Residue replacements in a minibinder against an FRG domain-containing protein

The target is an FRG domain-containing protein from Pseudomonadota.

Target sequence: MFDKDISFKSARDLIDFLLDNEVFVPGHLFDVSERLTSGYLFRGQARKDWSLLPSVHRTPMALNKYTPQPPDQKIPEKSGRREYLALHIHAELRAVQLFLESADKIGINTPLDYSSLALQQKFFDDLISGQETELDSGFPAPQFLTSMAMAQHYGVPTRLLDWTESPLIAAYFAAEKASSLASSNREQSDFSIICLNTKLLRKVSSLKYVSAPRASNNFLKAQHGAFTLIKNANQYFLENGTWPSIEDVVKNERAPNTMYTRPPLIRLSLPADEADNLLRLLYRLDVSKLTLMPSFENAAMHLAYKQALWPMEH

Starting binder sequence: SKRREFRELLREADKLEDKVLDDDVTPEDFDKFSKVLAKLYEIAKKLGYPDMVKYAAKLNAYLIKIKKNN

A model of the two together, with the target as the first chain:
């Protein structure tokens, strides 16, 4: 699946690799100042064996905490999939809507767009009534993507996958998530950074780059955030009874003999017990929770963040 | 400077790659792409970028193979 799959023993070796922009992973960190379609997007994964599956599709219960009307836990056989898909789409829409309404209620700047909500409601009504519609162009509508991006940023499960243009920021998120899993006594495993060459998108038409405005979102600006969307998920679900991952659409649509000047997919892995070492190195590079999520709350907690990385001895 | 020339060659390789990916490549484009990669190879050696040296050599060999089979 990955064109390069590199396992590192130490956080230092991984950081050295990320900072050496003249080597195999092309130099997007230093000398490529111009945004080209051949650039890379980076995503931190808490475990290297996790698929690139949108959070809304990882479990049947993904939406249970985000809407009062989540989809059923049991995915039906083929004859019931159309109704299930309609209900799942409605639950996805409601989860985003309820989050934004709650934020708006307390005066947080939110992109509430009643016309995009109405458009999505019409698609749901058409789908449940059995009208023949183009499934993958109907949801999510382009006008809804800004609302989905905001919700995704604050942890609401959506069909968007989060990426960053910075490999160091991706390293931070991978290590932070891996460290959180280790603290809960969950399974120890390698964590990873996925590097996606955007030229792959020229041959994988179902995978789309989604830009979100950064000017009105300080966290996206600080994180150099970007998103991808799997456009064919509705039809894929009807046909297969499962939701597609990036791996699935790449496998189905990528020509096996296509050559790229730089590898289209790279996985960089590090043992989970190196997560804190990586966070310490990133801190010295001015990559921390406070710099990526600037707020008075995180400023107040900054000493505790530092003490967790460098605990005092008695 | 060598670093400016390196960046310009990378940009040119990027444009030629787009033509290959879009199936909009001529025999002249293949020859141009191979020459760009050969120049990248030499500049990467002078700048001390060993992984880029290996990458350019490998990709150029692949392009030569594709040209022969077409």
């Amino acid at each position: 699946m990955f064109d390069k799959d590199i396992s590192f023993k130490s956080a230092r070796d991984l950081i050295d690799f990320l900072l050496d922009n003249e080597v195999f992973v092309p130099g997007h960190l230093f000398d490529v100042s111009e945004r080209l379609t051949s650039g890379y997007l980076f995503r931190g994964q808490a475990r290297k064996d996790w698929s690139l599956l949108p959070s809304v599709h990882r479990t049947p219960m993904a939406l249970n905490k985000y809407t009062p009307q989540p989809p059923d836990q049991k995915i039906p056989e083929k004859s019931g999939r159309r109704e299930y898909l309609a209900l799942h789409i409605h639950a996805e829409l409601r989860a985003v809507q309820l989050f934004l309404e709650s934020a708006d209620k307390i005066g947080i700047n939110t992109p509430l767009d009643y016309s995009s909500l109405a458009l999505q409601q019409k698609f749901f009504d058409d789908l449940i009534s059995g009208q023949e519609t183009e499934l993958d162009s109907g949801f999510p509508a382009p006008q809804f993507l800004t609302s989905m991006a905001m919700a995704q940023h604050y942890g609401v499960p959506t069909r968007l996958l989060d990426w960053t243009e910075s490999p160091l920021i991706a390293a931070y998120f991978a290590a932070e998530k891996a460290s959180s899993l280790a603290s809960s006594n969950r399974e120890q495993s390698d964590f990873s950074i996925i590097c996606l060459n955007t030229k792959l998108l020229r041959k994988v038409s179902s995978l789309k780059y989604v830009s979100a405005p950064r000017a009105s979102n300080n966290f996206l600006k600080a994180q150099h955030g970007a998103f991808t969307l799997i456009k064919n998920a509705n039809q894929y679900f009807l046909e297969n009874g499962t939701w597609p991952s990036i791996e699935d659409v790449v496998k189905n649509e990528r020509a096996p003999n296509t050559m790229y000047t730089r590898p289209p997919l790279i996985r960089l892995s590090l043992p989970a017990d190196e997560a804190d070492n990586l966070l310490r190195l990133l801190y010295r590079l001015d990559v921390s929770k406070l710099t990526l999520m600037p707020s008075f709350e995180n400023a107040a907690m900054h000493l505790a963040y530092k003490q967790a990385l460098w605990p005092m001895e008695h | 400077s060598k670093r400016r020339e390196f960046r310009e060659l990378l940009r040119e390789a990027d444009k030629l790659e787009d033509k290959v990916l879009d199936d909009d490549v001529t025999p002249e484009d293949f020859d141009k792409f191979s020459k760009v990669l050969a120049k990248l190879y030499e500049i990467a050696k002078k700048l001390g970028y060993p992984d880029m040296v290996k990458y350019a050599a490998k990709l150029n060999a692949y392009l030569i193979k594709i040209k022969k089979n077409n």

All structures and outcomes described here are computed predictions, and no binding has been measured.

Round 1 makes the replacement L59Q in binder helix 3, where Leu59 rests against target Met259 and Thr261. Predicted affinity is higher, and the variant becomes the current lead. The binder shifts, leaving Gln59 against Met259, while binder Leu10 and Asp14 now reach Thr261. A long polar side chain may suit this target loop better than a purely hydrophobic one.

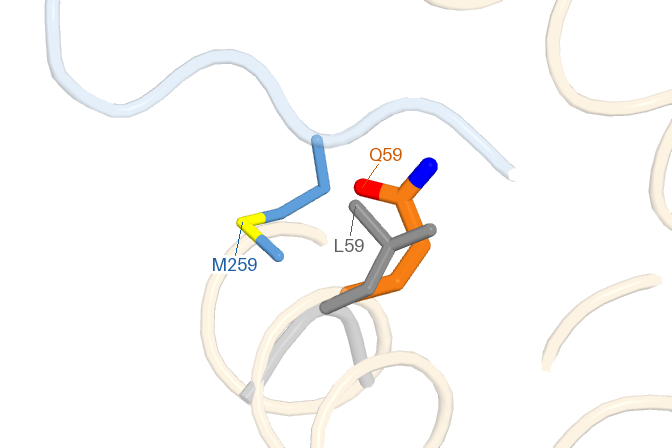
L59Q near target Met259, with the old binder overlaid on the new pose, the old side chain gray, the new one orange and target residues blue. Here and below, any dashes link polar atoms that lie close in one sampled model; some don't hold up in repeat predictions, and the text doesn't count them.

Round 2 tries F6H in helix 1, where Phe6 has no consistent target contact. The variant has lower predicted affinity than the current lead. His6 grazes target Glu22, and the binder moves so that its Leu10 and Asp14 lose target Thr261. Phenylalanine may help position the helix.

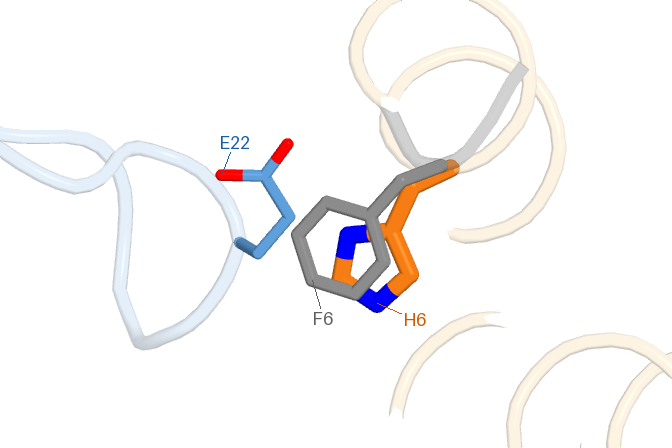
F6H near target Glu22, with the old binder overlaid on the new pose.

Round 3 combines R11I and Q59T. Binder Arg11 hydrogen-bonds to the backbone of target Gly27 and pairs with target Glu34, while Gln59 touches target Met259. Predicted affinity is lower. The variant cannot be placed reliably on the target, and neither replacement can be singled out as the cause.

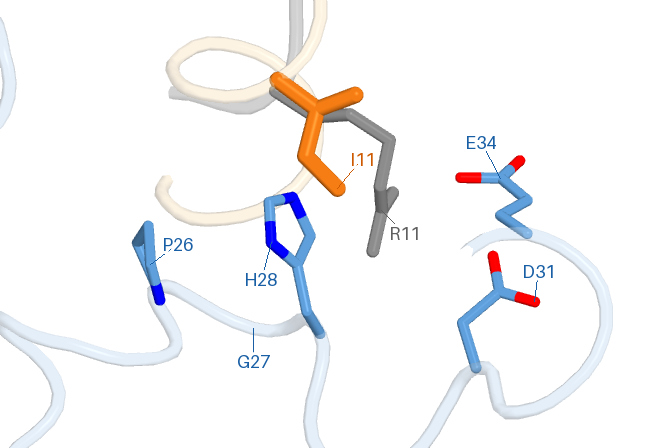
R11I overlaid on the earlier pose, near target Gly27, His28 and Glu34.

Round 4 introduces Y55R in helix 3, where Tyr55 lies against target Met259, Tyr260 and Thr261. This gives higher predicted affinity and is carried forward. In a shifted pose, Arg55 hydrogen-bonds to the target backbone at Asn257, Tyr260 and Thr261 and to the Asn257 side chain, and touches target Pro263. The loop's available backbone groups plausibly favor a strongly polar neighbor over an aromatic ring.

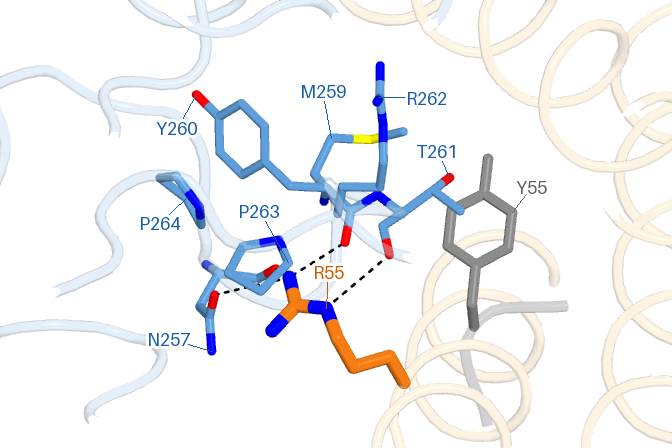
Y55R beside target Asn257 and Met259 through Pro264.

Round 5 tests R55N, exchanging the arginine bonded to target Asn257, Tyr260 and Thr261 for a short amide. Predicted affinity is essentially unchanged, and the current lead keeps Arg55. Asn55 only brushes target Thr261 and Pro263, so arginine's network is not indispensable. A backbone hydrogen bond from binder Leu21 and a salt bridge from binder Asp23, both gained with target Lys203, may compensate.

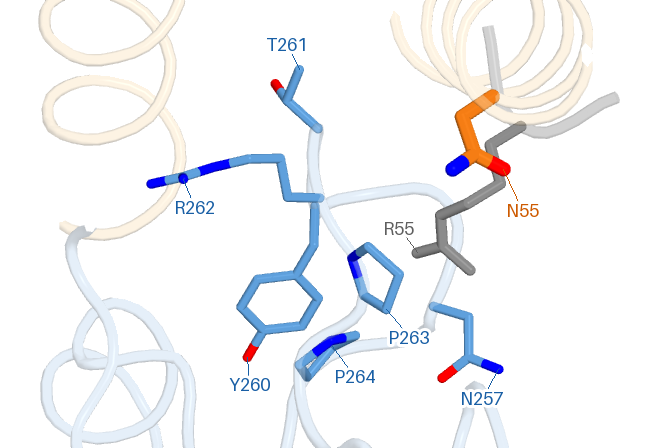
R55N beside target Asn257, Tyr260, Thr261 and Pro263.

Round 6 pairs E17N with Q59V. Binder Glu17 lies against target Lys199 and Tyr260 and hydrogen-bonds to target Thr261; binder Gln59 by now bonds to Thr261 and the backbone of target Met259. The result is much lower predicted affinity. No dependable pose emerges. Shortening both side chains could remove hydrogen bonds to the loop, though their separate effects are unknown.

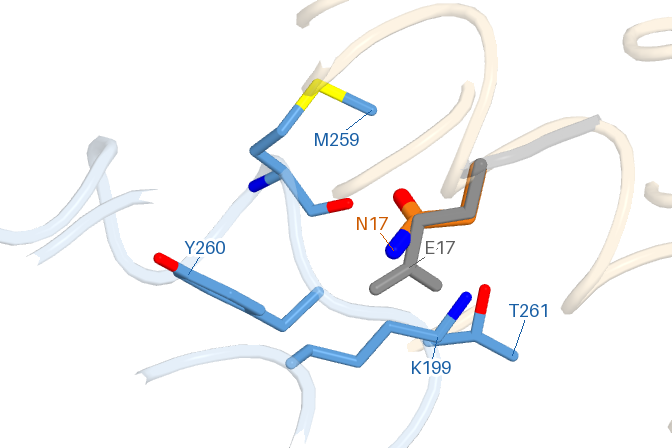
E17N overlaid on the earlier pose, near target Lys199, Met259, Tyr260 and Thr261.

Round 7 makes R11Q in helix 1, where Arg11 now only skims target Glu34. Predicted affinity comes out higher, and Gln11 joins the current lead. It lightly touches target Gly27 and His28. Binder Leu21 and Asp23 gain polar contacts with target Lys203, although binder Asp14 loses its salt bridge to target Lys199. The benefit may therefore be indirect.

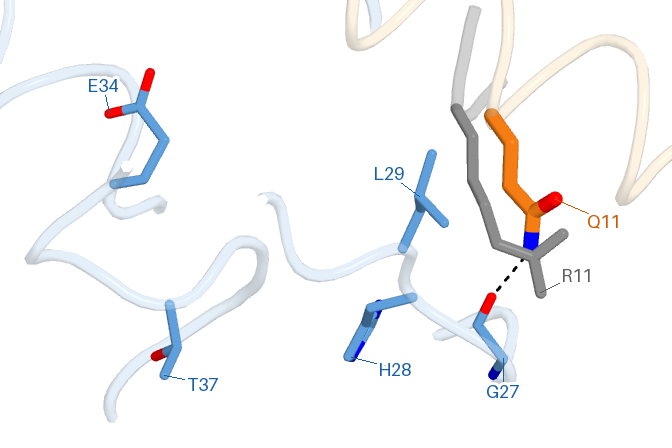
R11Q near target Gly27, His28, Leu29 and Glu34.

Round 8 brings together R3K in helix 1 and V53A in helix 3. Arg3 forms a salt bridge with target Asp20, whereas Val53 has no persistent target contact. With both replacements, predicted affinity is higher, and both are kept. Neither new residue steadily touches the target. Binder Asp14 regains its salt bridge to target Lys199 and binder Met52 meets target Arg262, but other contacts are lost, leaving the cause and each replacement's share unclear.

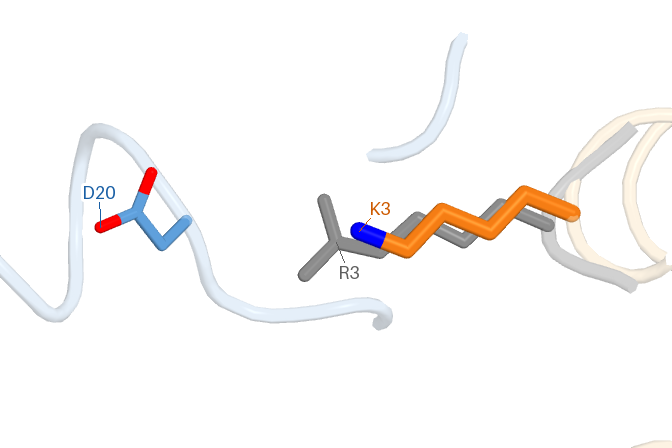
R3K near target Asp20.

Round 9 applies F6H to the current lead, in which Phe6 sits against target Glu22 and Val25. Lower predicted affinity follows. His6 keeps Glu22 but loses Val25, and binder Met52 and Arg55 lose target Arg262. As in round 2, the smaller, more polar ring appears to seat the binder less well.

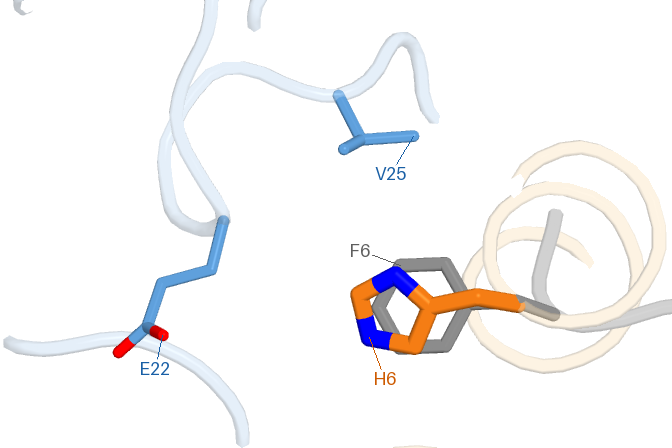
F6H near target Glu22 and Val25.

Round 10 examines A13T in helix 1, where Ala13 has marginal contact with target Thr261. Predicted affinity is far lower. Thr13 still scarcely reaches Thr261, but binder Leu21 loses target Arg202, and the polar contacts from binder Leu21 and Asp23 to target Lys203 disappear. The bulkier, beta-branched threonine, a poorer helix former, may disturb how this helix lies.

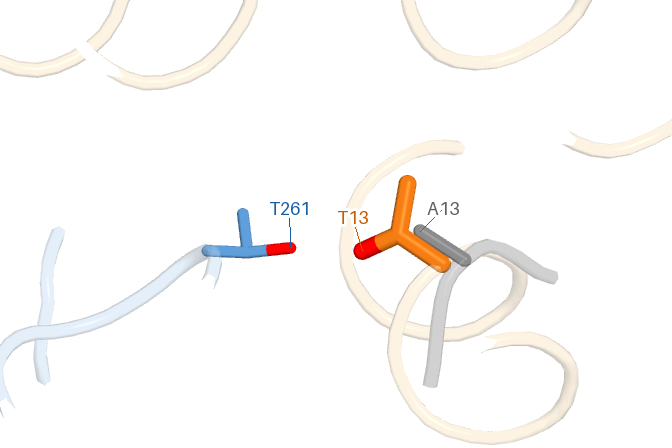
A13T near target Thr261.

Round 11 makes K58N in helix 3, where Lys58 just reaches target Thr258. There is no appreciable change in predicted affinity, and Lys58 stays. Asn58 touches Thr258 equally lightly, suggesting that this position contributes little to the interface.

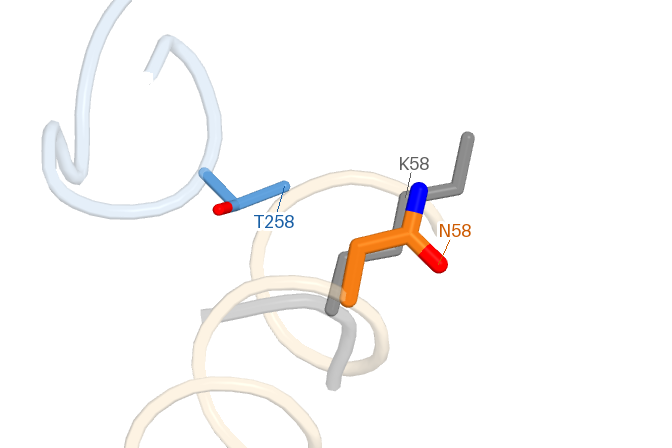
K58N near target Thr258.

Round 12 tests D18Q in helix 1, where Asp18 forms salt bridges with target Lys199 and Arg202. The replacement leaves predicted affinity lower. Gln18 rests against Lys199 but, being neutral, makes neither ion pair. This basic target helix probably prefers a negative charge opposite it.

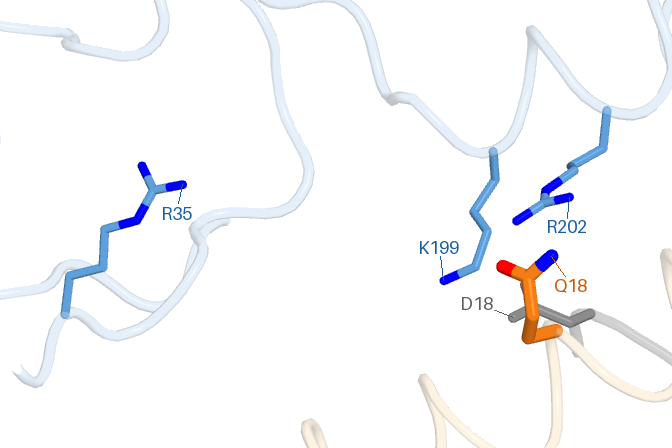
D18Q near target Arg35, Lys199 and Arg202.

Round 13 combines Q11P and L21W in helix 1. Gln11 touches target Gly27, and Leu21 nestles among target Lys199, Arg202, Lys203, Met259 and Tyr260. Predicted affinity is sharply lower. The variant has no trustworthy placement from which to read contacts. Proline could break the helix, tryptophan could overfill the leucine's site, or both.

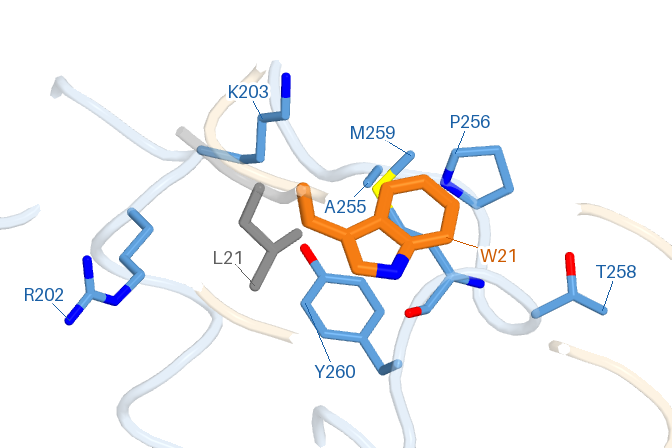
L21W overlaid on the earlier pose, near target Arg202, Lys203, Met259 and Tyr260.

Round 14 introduces R55A. Binder Arg55 hydrogen-bonds to target Asn257, Tyr260 and Thr261 and lies along target Arg262 and Pro263. The alanine variant shows much lower predicted affinity. Ala55 hardly reaches Thr261, and binder Met52 loses Arg262. Since asparagine is tolerated in an earlier lead, polarity may matter more than length, although the sparse contacts of both small residues leave their difference unexplained.

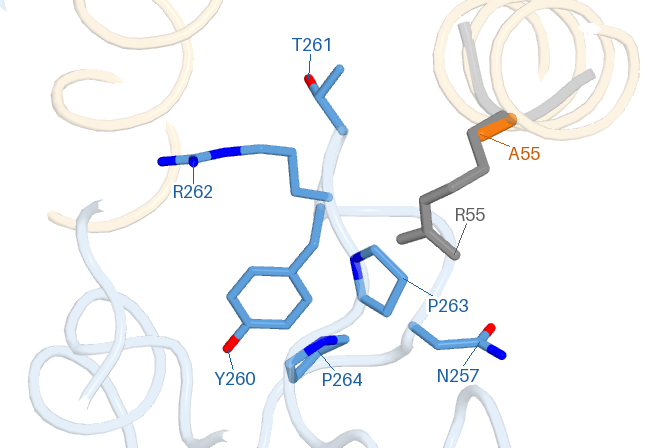
R55A beside target Asn257 and Tyr260 through Pro264.

Round 15 tries L21I. Binder Leu21 spans the target helix, at Lys199, Arg202 and Lys203, and the target loop, at Met259 and Tyr260. Predicted affinity is far lower with the isomer. Ile21 retains only Lys199 and Arg202, and binder Asp23 loses its salt bridge to Lys203. Branching closer to the backbone probably keeps isoleucine from filling the site, so shape appears to matter beyond hydrophobicity.

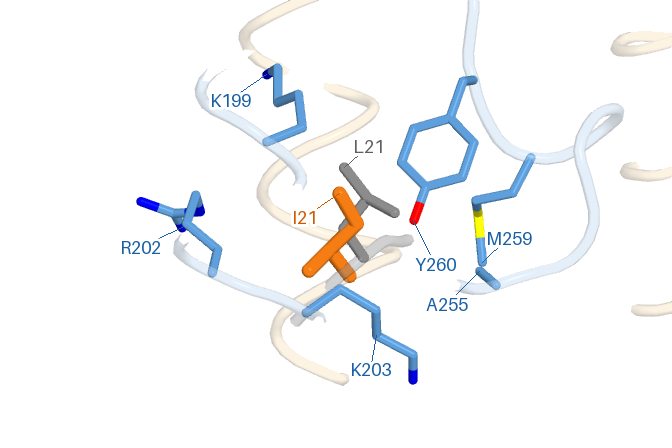
L21I among target Lys199, Arg202, Lys203, Met259 and Tyr260.

Round 16 makes Q59A. Binder Gln59 lies against target Met259 and Thr261, hydrogen-bonding to the backbone of the former and the side chain of the latter. Much lower predicted affinity results. Ala59 merely grazes target Thr258, and binder Leu21 also loses Met259. A methyl group likely lacks both the reach and the polarity to hold this loop.

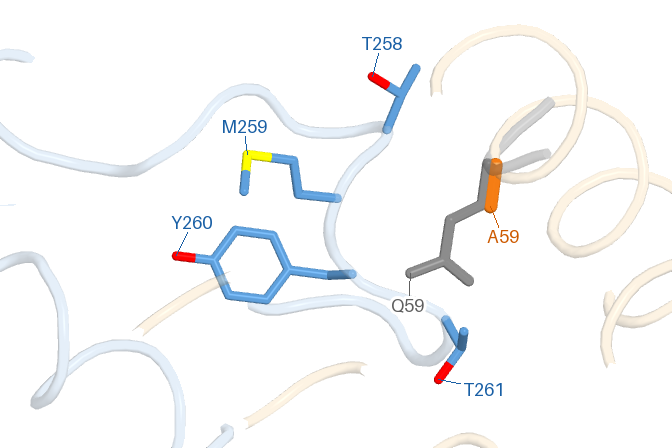
Q59A beside target Thr258, Met259, Tyr260 and Thr261.

The best design overall is the lead from round 8, carrying R3K, R11Q, V53A, Y55R and L59Q. Its predicted affinity is far higher than that of the starting binder, and its interface is modelled with confidence.

Final binder sequence: SKKREFRELLQEADKLEDKVLDDDVTPEDFDKFSKVLAKLYEIAKKLGYPDMAKRAAKQNAYLIKIKKNN

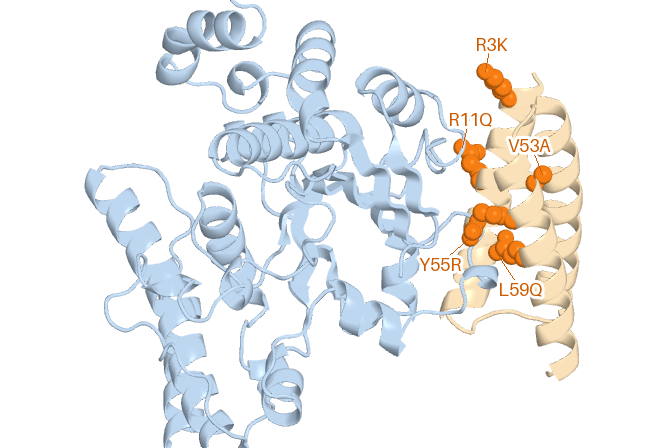
The whole final complex, with the target pale blue, the binder pale orange and side chains that differ from the start as orange spheres.

The predictions favor a binder that engages both the target's basic helix, at Lys199, Arg202 and Lys203, and its loop from Asn257 to Pro263. Acidic binder residues Asp14, Asp18, Asp22 and Asp23 complement the helix, although only Asp18 is tested directly. Leucine at binder position 21 bridges helix and loop. The loop favors polar partners on the binder: glutamine at 59, arginine at 55 (with asparagine comparable in one background), and probably glutamate at 17. Elsewhere on the binder, the predictions prefer phenylalanine at 6, a small alanine at 13 and glutamine over arginine at 11, while position 58 accepts lysine or asparagine.

They disfavor trimming binder position 55 or 59 to alanine, placing beta-branched residues at 13 or 21, neutralizing Asp18 and putting histidine at 6. The pairs R11I with Q59T, E17N with Q59V, and Q11P with L21W also lower predicted affinity, though the evidence applies only to each pair as a whole.